Mutating a minibinder against a BIM1-like protein

The target was a copper acquisition factor BIM1-like domain-containing protein from Dikarya.

Target sequence: MLHSTSATVSPITGLLLAFSIHINLISAAHAGFHVQYPWATRGPNPKIRPEIDQYNPFCGEILNSPTEFSHNFRTFLSFSGHPGDLITALYTRQRVPKQRKDFPHIILQEIPIQPSGQLCVNVTLQPFEPHIGDMGVMYFEARDPRTGVVVEYHCTDVKLVDERDALPEDHPAMCAAQNETLIPMPDEWL

Starting binder: MREYLRRRIEYAEGFGPEERRRIILFAQRYTVQRLVYDAIKRGIKPTPRIRQLTREIERLLDAGTDPERIARLLDELEEAIAAQ

This is the structural model for those sequences.
Amino acid sequence: MLHSTSATVSPITGLLLAFSIHINLISAAHAGFHVQYPWATRGPNPKIRPEIDQYNPFCGEILNSPTEFSHNFRTFLSFSGHPGDLITALYTRQRVPKQRKDFPHIILQEIPIQPSGQLCVNVTLQPFEPHIGDMGVMYFEARDPRTGVVVEYHCTDVKLVDERDALPEDHPAMCAAQNETLIPMPDEWL
Amino acid sequence: MREYLRRRIEYAEGFGPEERRRIILFAQRYTVQRLVYDAIKRGIKPTPRIRQLTREIERLLDAGTDPERIARLLDELEEAIAAQ
């Protein structure tokens, strides 16, 4: 490699600029994808505890207090992220999964985040024969459709409960027909 | 409901100001819906004050602004519902 440099002493300045740019880009990448429901309990958090929640595709080995989630139908998943990114959601009854094959249950496969930056999808765990009290993990990933690369992931420790305990019986707690936002409040309450 | 929102605020501390705000605002939108639909399940009908509170909360949420004011309005809403 050529070692000669111009008299401008650009190497030191360039290193500092590259370092600043690199740090900002990493923060921006992690800022792009979030699980809004059921709220993530594991995954990367580079702004507070990067060394504890290492970037591990299946969310590490630390057990967290679970989010209660309906064992039955009439529930939903909600995300924010970059429009067009493809969301996959997996489920396992294992509490410390280590690889993709540990997640036998596919809740969503490659569903795009809408132009608003939101994705809200009505789902059910019924095909997986769920039981009240089941403990497990949901894994959520966002994939860039242009590159095929998983840009970010999160996991949620879940405990399956009766849907009345997770969501009010009469609340649809559901996504609008276009799979973008929560169903709006009733007009009589506005 | 306070426990859920507290957990989301703590989670949001790991992110920059704009992303933190987005995380908190969604948690607040979910919270107001939970309060209202739980009240409907219990047979509570909205009073004029309840409607005023929910309307202002929804306005602020739609504007994407002022999560601290929304938090205070959520407390007032919860109290107004509980008084029924």
């Amino acid at each position: 490699m050529l070692h000669s440099t111009s008299a401008t002493v650009s190497p030191i300045t360039g290193l500092l600029l590259a370092f600043s740019i690199h740090i900002n880009l990493i923060s921006a990448a992690h800022a792009g994808f979030h699980v809004q429901y059921p709220w993530a309990t594991r995954g990367p958090n580079p702004k507070i505890r990067p060394e504890i929640d290492q970037y591990n595709p299946f969310c590490g080995e630390i057990l967290n207090s679970p989010t209660e989630f309906s064992h039955n139908f009439r529930t939903f998943l909600s995300f924010s992220g970059h429009p067009g990114d493809l969301i996959t959601a997996l489920y396992t009854r294992q509490r410390v999964p280590k690889q993709r094959k540990d997640f036998p249950h596919i809740i969503l496969q490659e569903i795009p985040i809408q132009p608003s930056g939101q994705l809200c999808v009505n789902v059910t765990l019924q095909p997986f024969e769920p039981h009240i009290g089941d403990m497990g993990v949901m894994y959520f990933e966002a994939r860039d459709p242009r590159t095929g690369v998983v840009v970010e992931y999160h996991c949620t420790d879940v405990k399956l409960v009766d849907e009345r305990d997770a969501l009010p019986e009469d609340h649809p707690a559901m996504c609008a027909a276009q799979n973008e936002t929560l169903i709006p409040m009733p007009d009589e309450w506005l | 409901m306070r426990e859920y929102l507290r957990r989301r605020i703590e989670y949001a501390e790991g992110f920059g100001p704009e992303e933190r705000r987005r995380i908190i605002l969604f948690a607040q939108r979910y919270t107001v819906q939970r309060l209202v639909y739980d009240a409907i399940k219990r047979g509570i009908k909205p009073t004029p004050r309840i409607r005023q509170l929910t309307r202002e909360i929804e306005r602020l949420l739609d504007a994407g602004t002022d999560p601290e004011r929304i938090a205070r309005l959520l407390d007032e809403l919860e109290e107004a519902i509980a008084a029924q």

All structures and effects on binding described here were predicted by computer, and none was measured in a laboratory.

The first variant made F26R and Q33D in helix 2 of the starting binder, the initial template. F26 had rested against target Q36, S78 and L182, while Q33 had touched target M185 and hydrogen-bonded to the backbone of target I183. Computed binding went down sharply. The model could not place the variant reliably, perhaps because charges suited these partly nonpolar sites poorly.

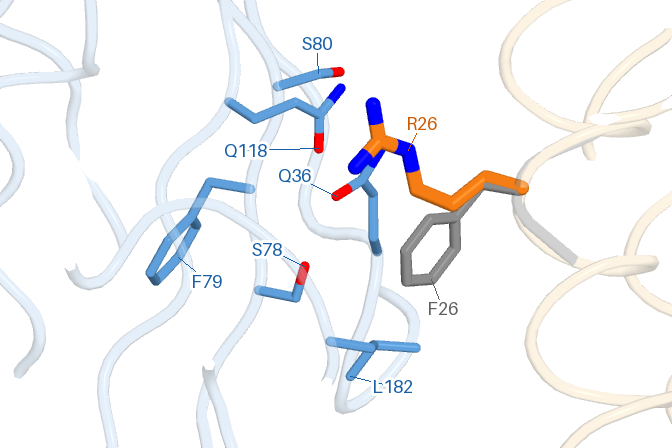
F26R overlaid on the template's pose near target Q36, S78 and L182, with the old side chain gray, the new one orange and target residues blue. The close-ups each come from a single predicted structure, whose polar contacts are dashed; the text counts only contacts that most of the models share.

F15Y changed a loop residue lying against target H34, and K41R a helix 2 residue that grazed target R164. This variant was expected to be a stronger binder and became the template. Y15 touched target H34 and P46, whereas R41 sat near the like charge of target R164. The tyrosine seemed the likelier contributor, though neither mutation was tested alone.

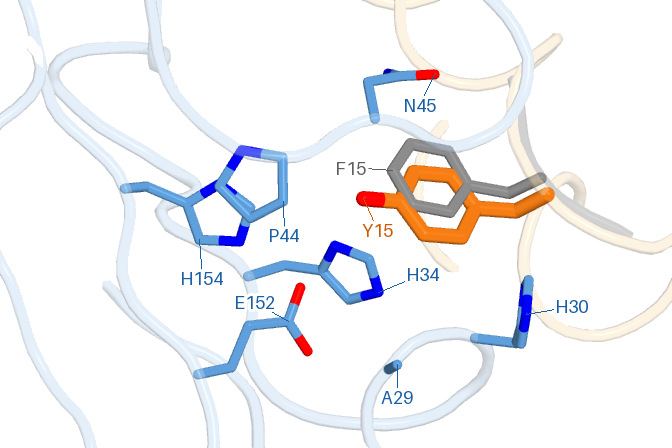
F15Y beside target H30, H34 and N45.

E13D, in helix 1, was paired with the reversal Y15F. E13 had brushed target K47, and Y15 had met target H34 and P46. By the model, the pair was far less likely to bind. D13 made no lasting contact, F15 lay against target N45, and binder E19 lost its hydrogen bond to target H34. Removing the hydroxyl, shortening the acid, or both may have unsettled this region.

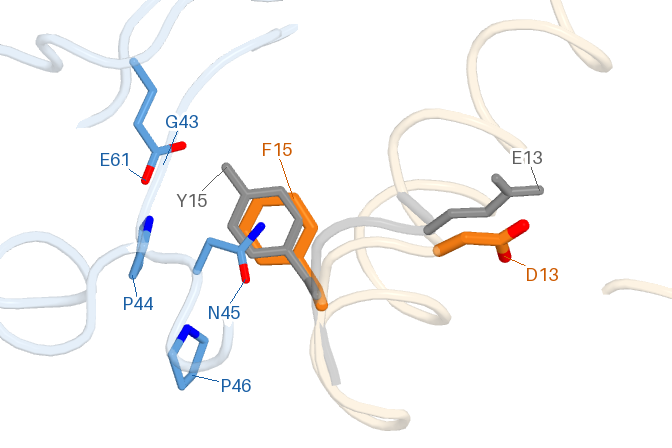
Y15F and E13D near target P44, N45 and P46, with the old binder overlaid on the new pose.

I23V removed one carbon from a helix 2 side chain touching target H34. Computed binding fell steeply. Valine no longer reached the target consistently, and binder Y11 lost its hydrogen bond to that histidine. The longer isoleucine probably helped hold the ring in place for its other partners.

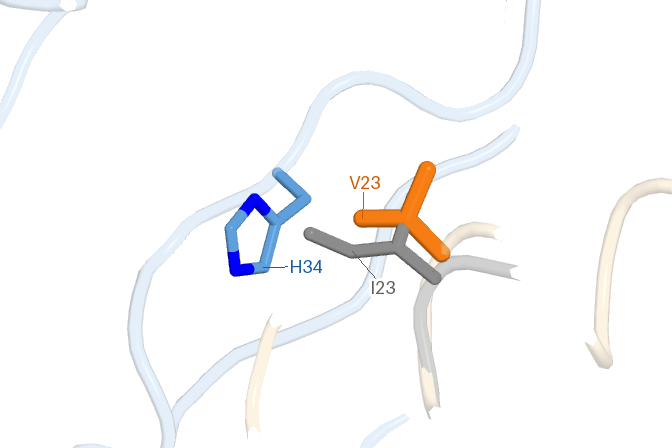
I23V next to target H34.

V32R and Q33D were combined in helix 2, where V32 had contacted target M185, and Q33 had met target L182 and bonded to the target's I183 backbone. A weaker binder was expected. R32 still touched the methionine, but D33 only skimmed the surface without that bond, plausibly because aspartate is shorter and lacks glutamine's hydrogen-bond donor.

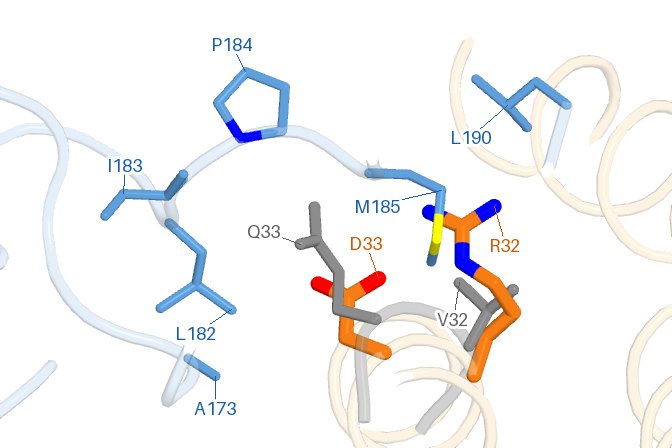
V32R and Q33D with target L182, I183 and M185.

R22A replaced a helix 2 arginine in faint contact with target A31, while I81K replaced a helix 4 isoleucine lying against target W189. The model rated binding much less likely. Neither new residue held a contact, and binder Y11 and E19 lost their hydrogen bonds to target H34. Either mutation could have been responsible, as they affected separate patches.

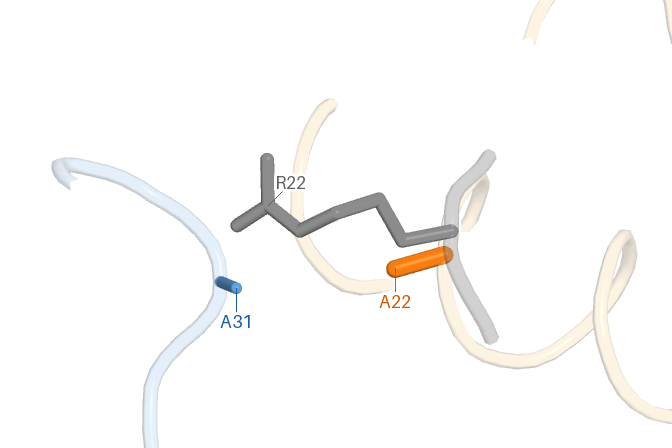
R22A near target A31.

Y4L and F26S exchanged two aromatic residues for smaller ones. Y4, in helix 1, had leaned on target W39 and bonded to the backbone of target Q36, and F26 had covered target Q36, S78 and L182. Computed binding dropped a long way, and no dependable arrangement emerged. The smaller side chains probably could not cover as much surface, although their separate costs were unknown.

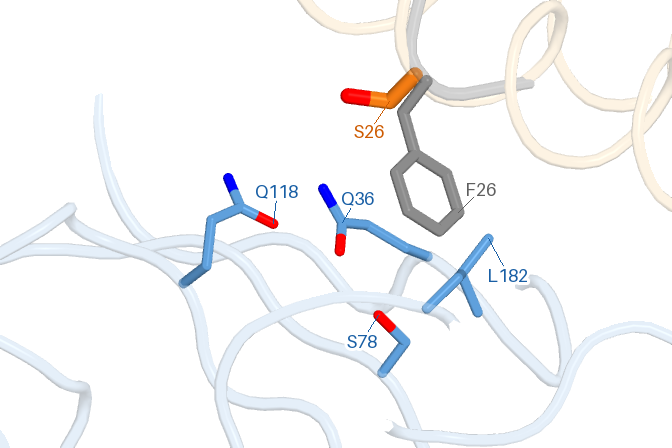
F26S overlaid on the template's pose near target Q36, S78 and L182.

V36L enlarged a helix 2 residue nestled among target M185, P186 and W189. The variant was expected to bind more weakly. Leucine lost the proline contact, and binder I81 parted from target W189, suggesting that the extra bulk disturbed a close fit.

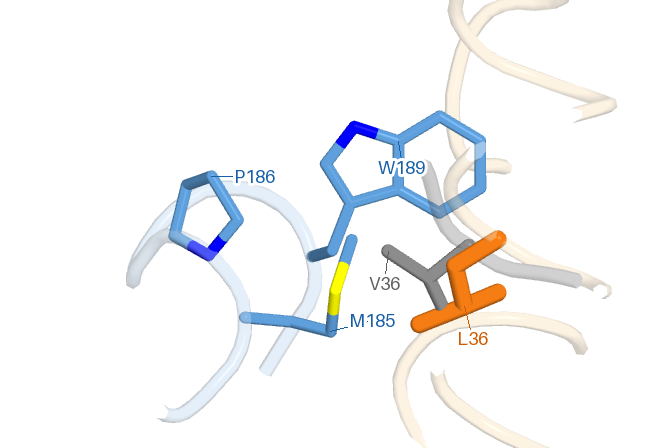
V36L among target M185, P186 and W189.

R22L changed only the arginine that grazed target A31. Binding became far less likely, by the model, which found no reliable placement for the binder. So faint a contact did not explain the result, but both variants lacking R22 had fared badly, hinting at a role for its charge or in the binder's own structure.

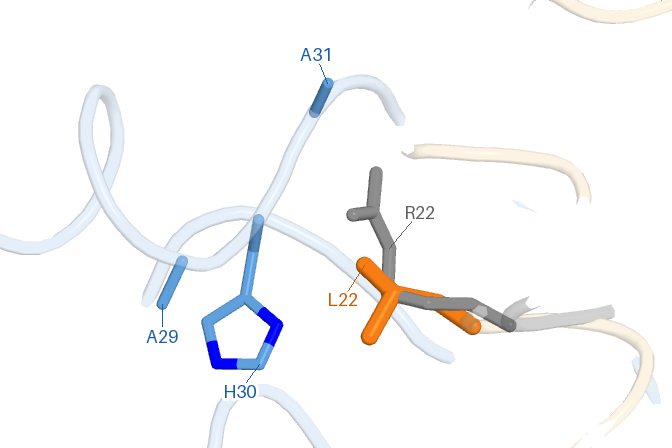
R22L near target A29, H30 and A31.

R8M in helix 1 came with Y37F in helix 2. R8 had touched target W39 and bonded to the target's V35 backbone; binder Y37 had touched target P186 and bonded to the target's P184 backbone. Computed binding went up greatly, making this the template. Both hydrogen bonds were gone, but M8 stayed against target W39, and F37 met target H171, I183 and P186. Nonpolar contact apparently outweighed hydrogen bonding at one or both sites.

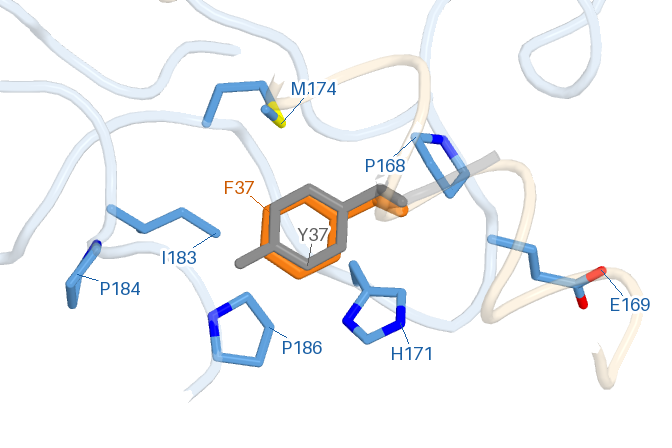
Y37F among target H171, I183, P184 and P186.

D38Q altered a helix 2 residue without a stable target partner. Alongside it, R51K altered a helix 3 residue that had touched target W189 and L190 and bonded to the backbone of target E188 and L190. Computed binding was essentially unchanged, so the template stayed. Q38 brushed target P168, and K51 kept only contact with target L190. A new bond from binder R55 to the target's L190 backbone may have compensated.

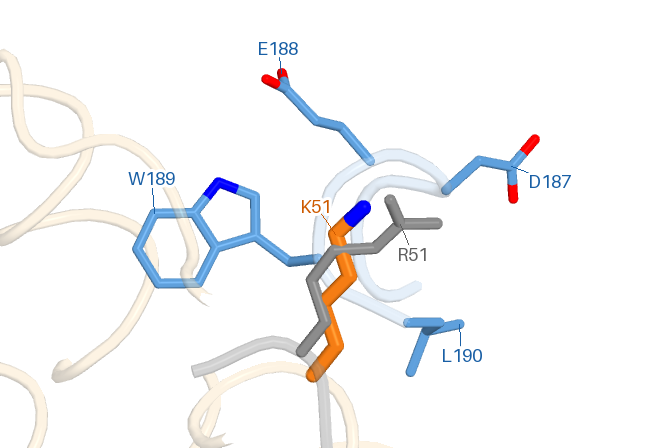
R51K beside target E188, W189 and L190.

Q33L replaced the glutamine that now touched target M174 and still bonded to the target's I183 backbone. The result was expected to be a stronger binder and was adopted as the template. Leucine gave up the bond and settled against target M174, L182 and M185. These greasy neighbors likely preferred a hydrophobic partner, which also fitted the losses in both Q33D variants.

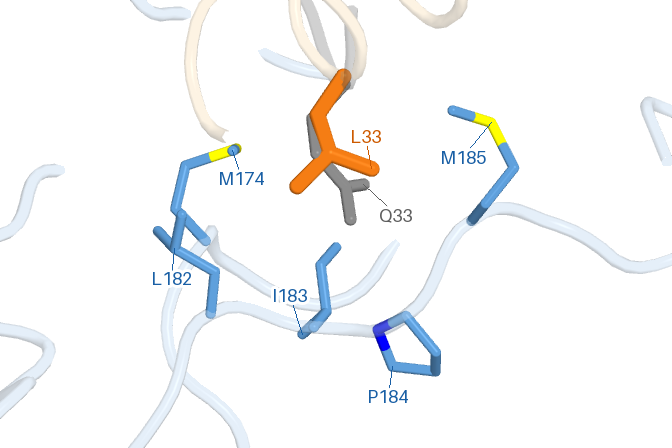
Q33L among target M174, L182 and M185.

R41K was tried with I50M in helix 3. R41 had formed a salt bridge with target E163 and touched target P168, and I50 had rested on target W189. By the model, binding was about as likely as before, and neither mutation was kept. K41 lost the bridge, while M50 retained the tryptophan contact. New contacts from binder R34 and T54 possibly offset the loss.

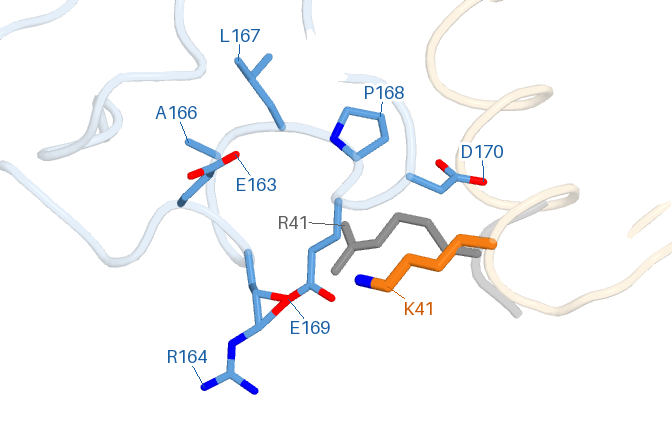
R41K near target E163, P168, E169 and D170.

F26N and V36N put asparagine at two sites, the first facing target Q36, S78 and L182, the second target M185, P186 and W189. A much weaker binder was predicted. N26 retained only target Q36, while N36 kept its neighbors. Losing the ring, burying a polar amide among nonpolar groups, or both could account for this.

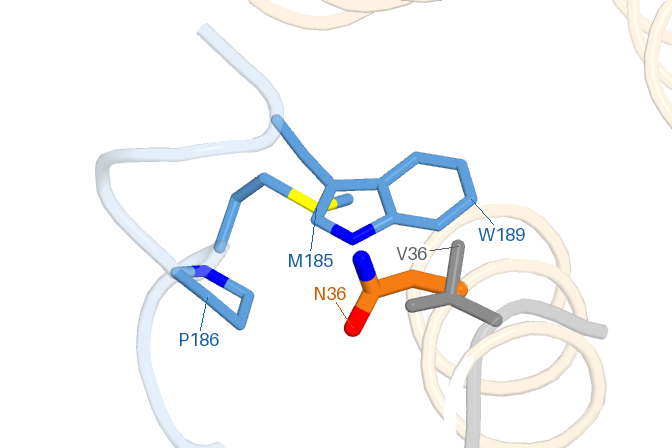
V36N among target M185, P186 and W189.

Y11E replaced a helix 1 tyrosine that had hydrogen-bonded to target H34 and H154 and touched target A40, N45 and I48. Computed binding went down. Glutamate kept a backbone bond to target N45 and formed a salt bridge with target R49, but the ring's contacts vanished and binder E19 let go of target H34. The charge pair seemingly could not replace that network.

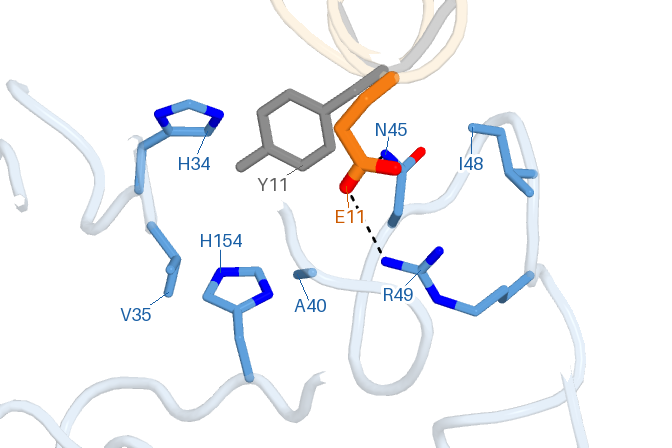
Y11E with target H34, N45, R49 and H154.

R7E reversed the charge of a helix 1 residue lying on target W39, and Q84A changed the binder's terminal residue, which had no regular target contact. Computed binding held roughly level, and the template was retained. E7 still touched the tryptophan and A84 remained free, suggesting that this contact depended little on charge.

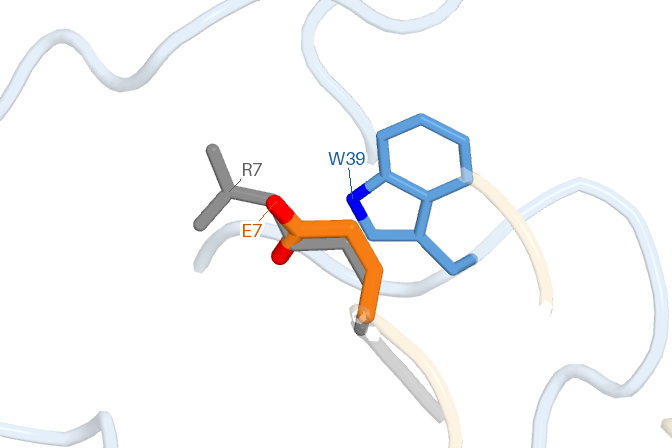
R7E beside target W39.

The best design overall carried R8M, F15Y, Q33L, Y37F and K41R. It was expected to be a far stronger binder than the start, and its interface was predicted with confidence.

Final binder: MREYLRRMIEYAEGYGPEERRRIILFAQRYTVLRLVFDAIRRGIKPTPRIRQLTREIERLLDAGTDPERIARLLDELEEAIAAQ

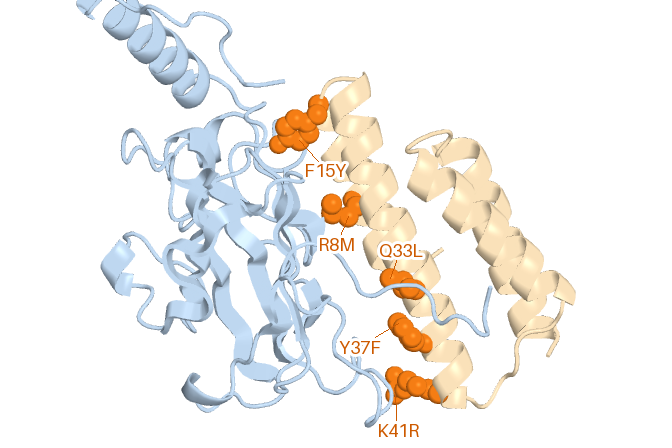
The final complex, with the target pale blue, the binder pale orange and side chains that differ from the start as orange spheres.

The predictions favored hydrophobic side chains against target M174 and the stretch from L182 to W189: leucine at binder position 33, compact valine at 36 and phenylalanine at 37, with I50 and I81 beside the tryptophan. F37 shared its credit with binder M8, which joined Y4 against target W39. Around target H34, the model preferred binder Y11 and I23, and probably Y15, with E19 supplying a hydrogen bond. Binder F26 also appeared worth keeping, although it was only ever changed alongside another residue.

The predictions argued against shortening binder I23, enlarging V36, replacing R22 or making position 11 acidic. Less directly, they disfavored small or charged replacements for F26, aspartate at 33 and lysine at 81. Binder positions 7, 38, 41, 50, 51 and 84 tolerated the substitutions tried against their later templates, with little change in computed binding.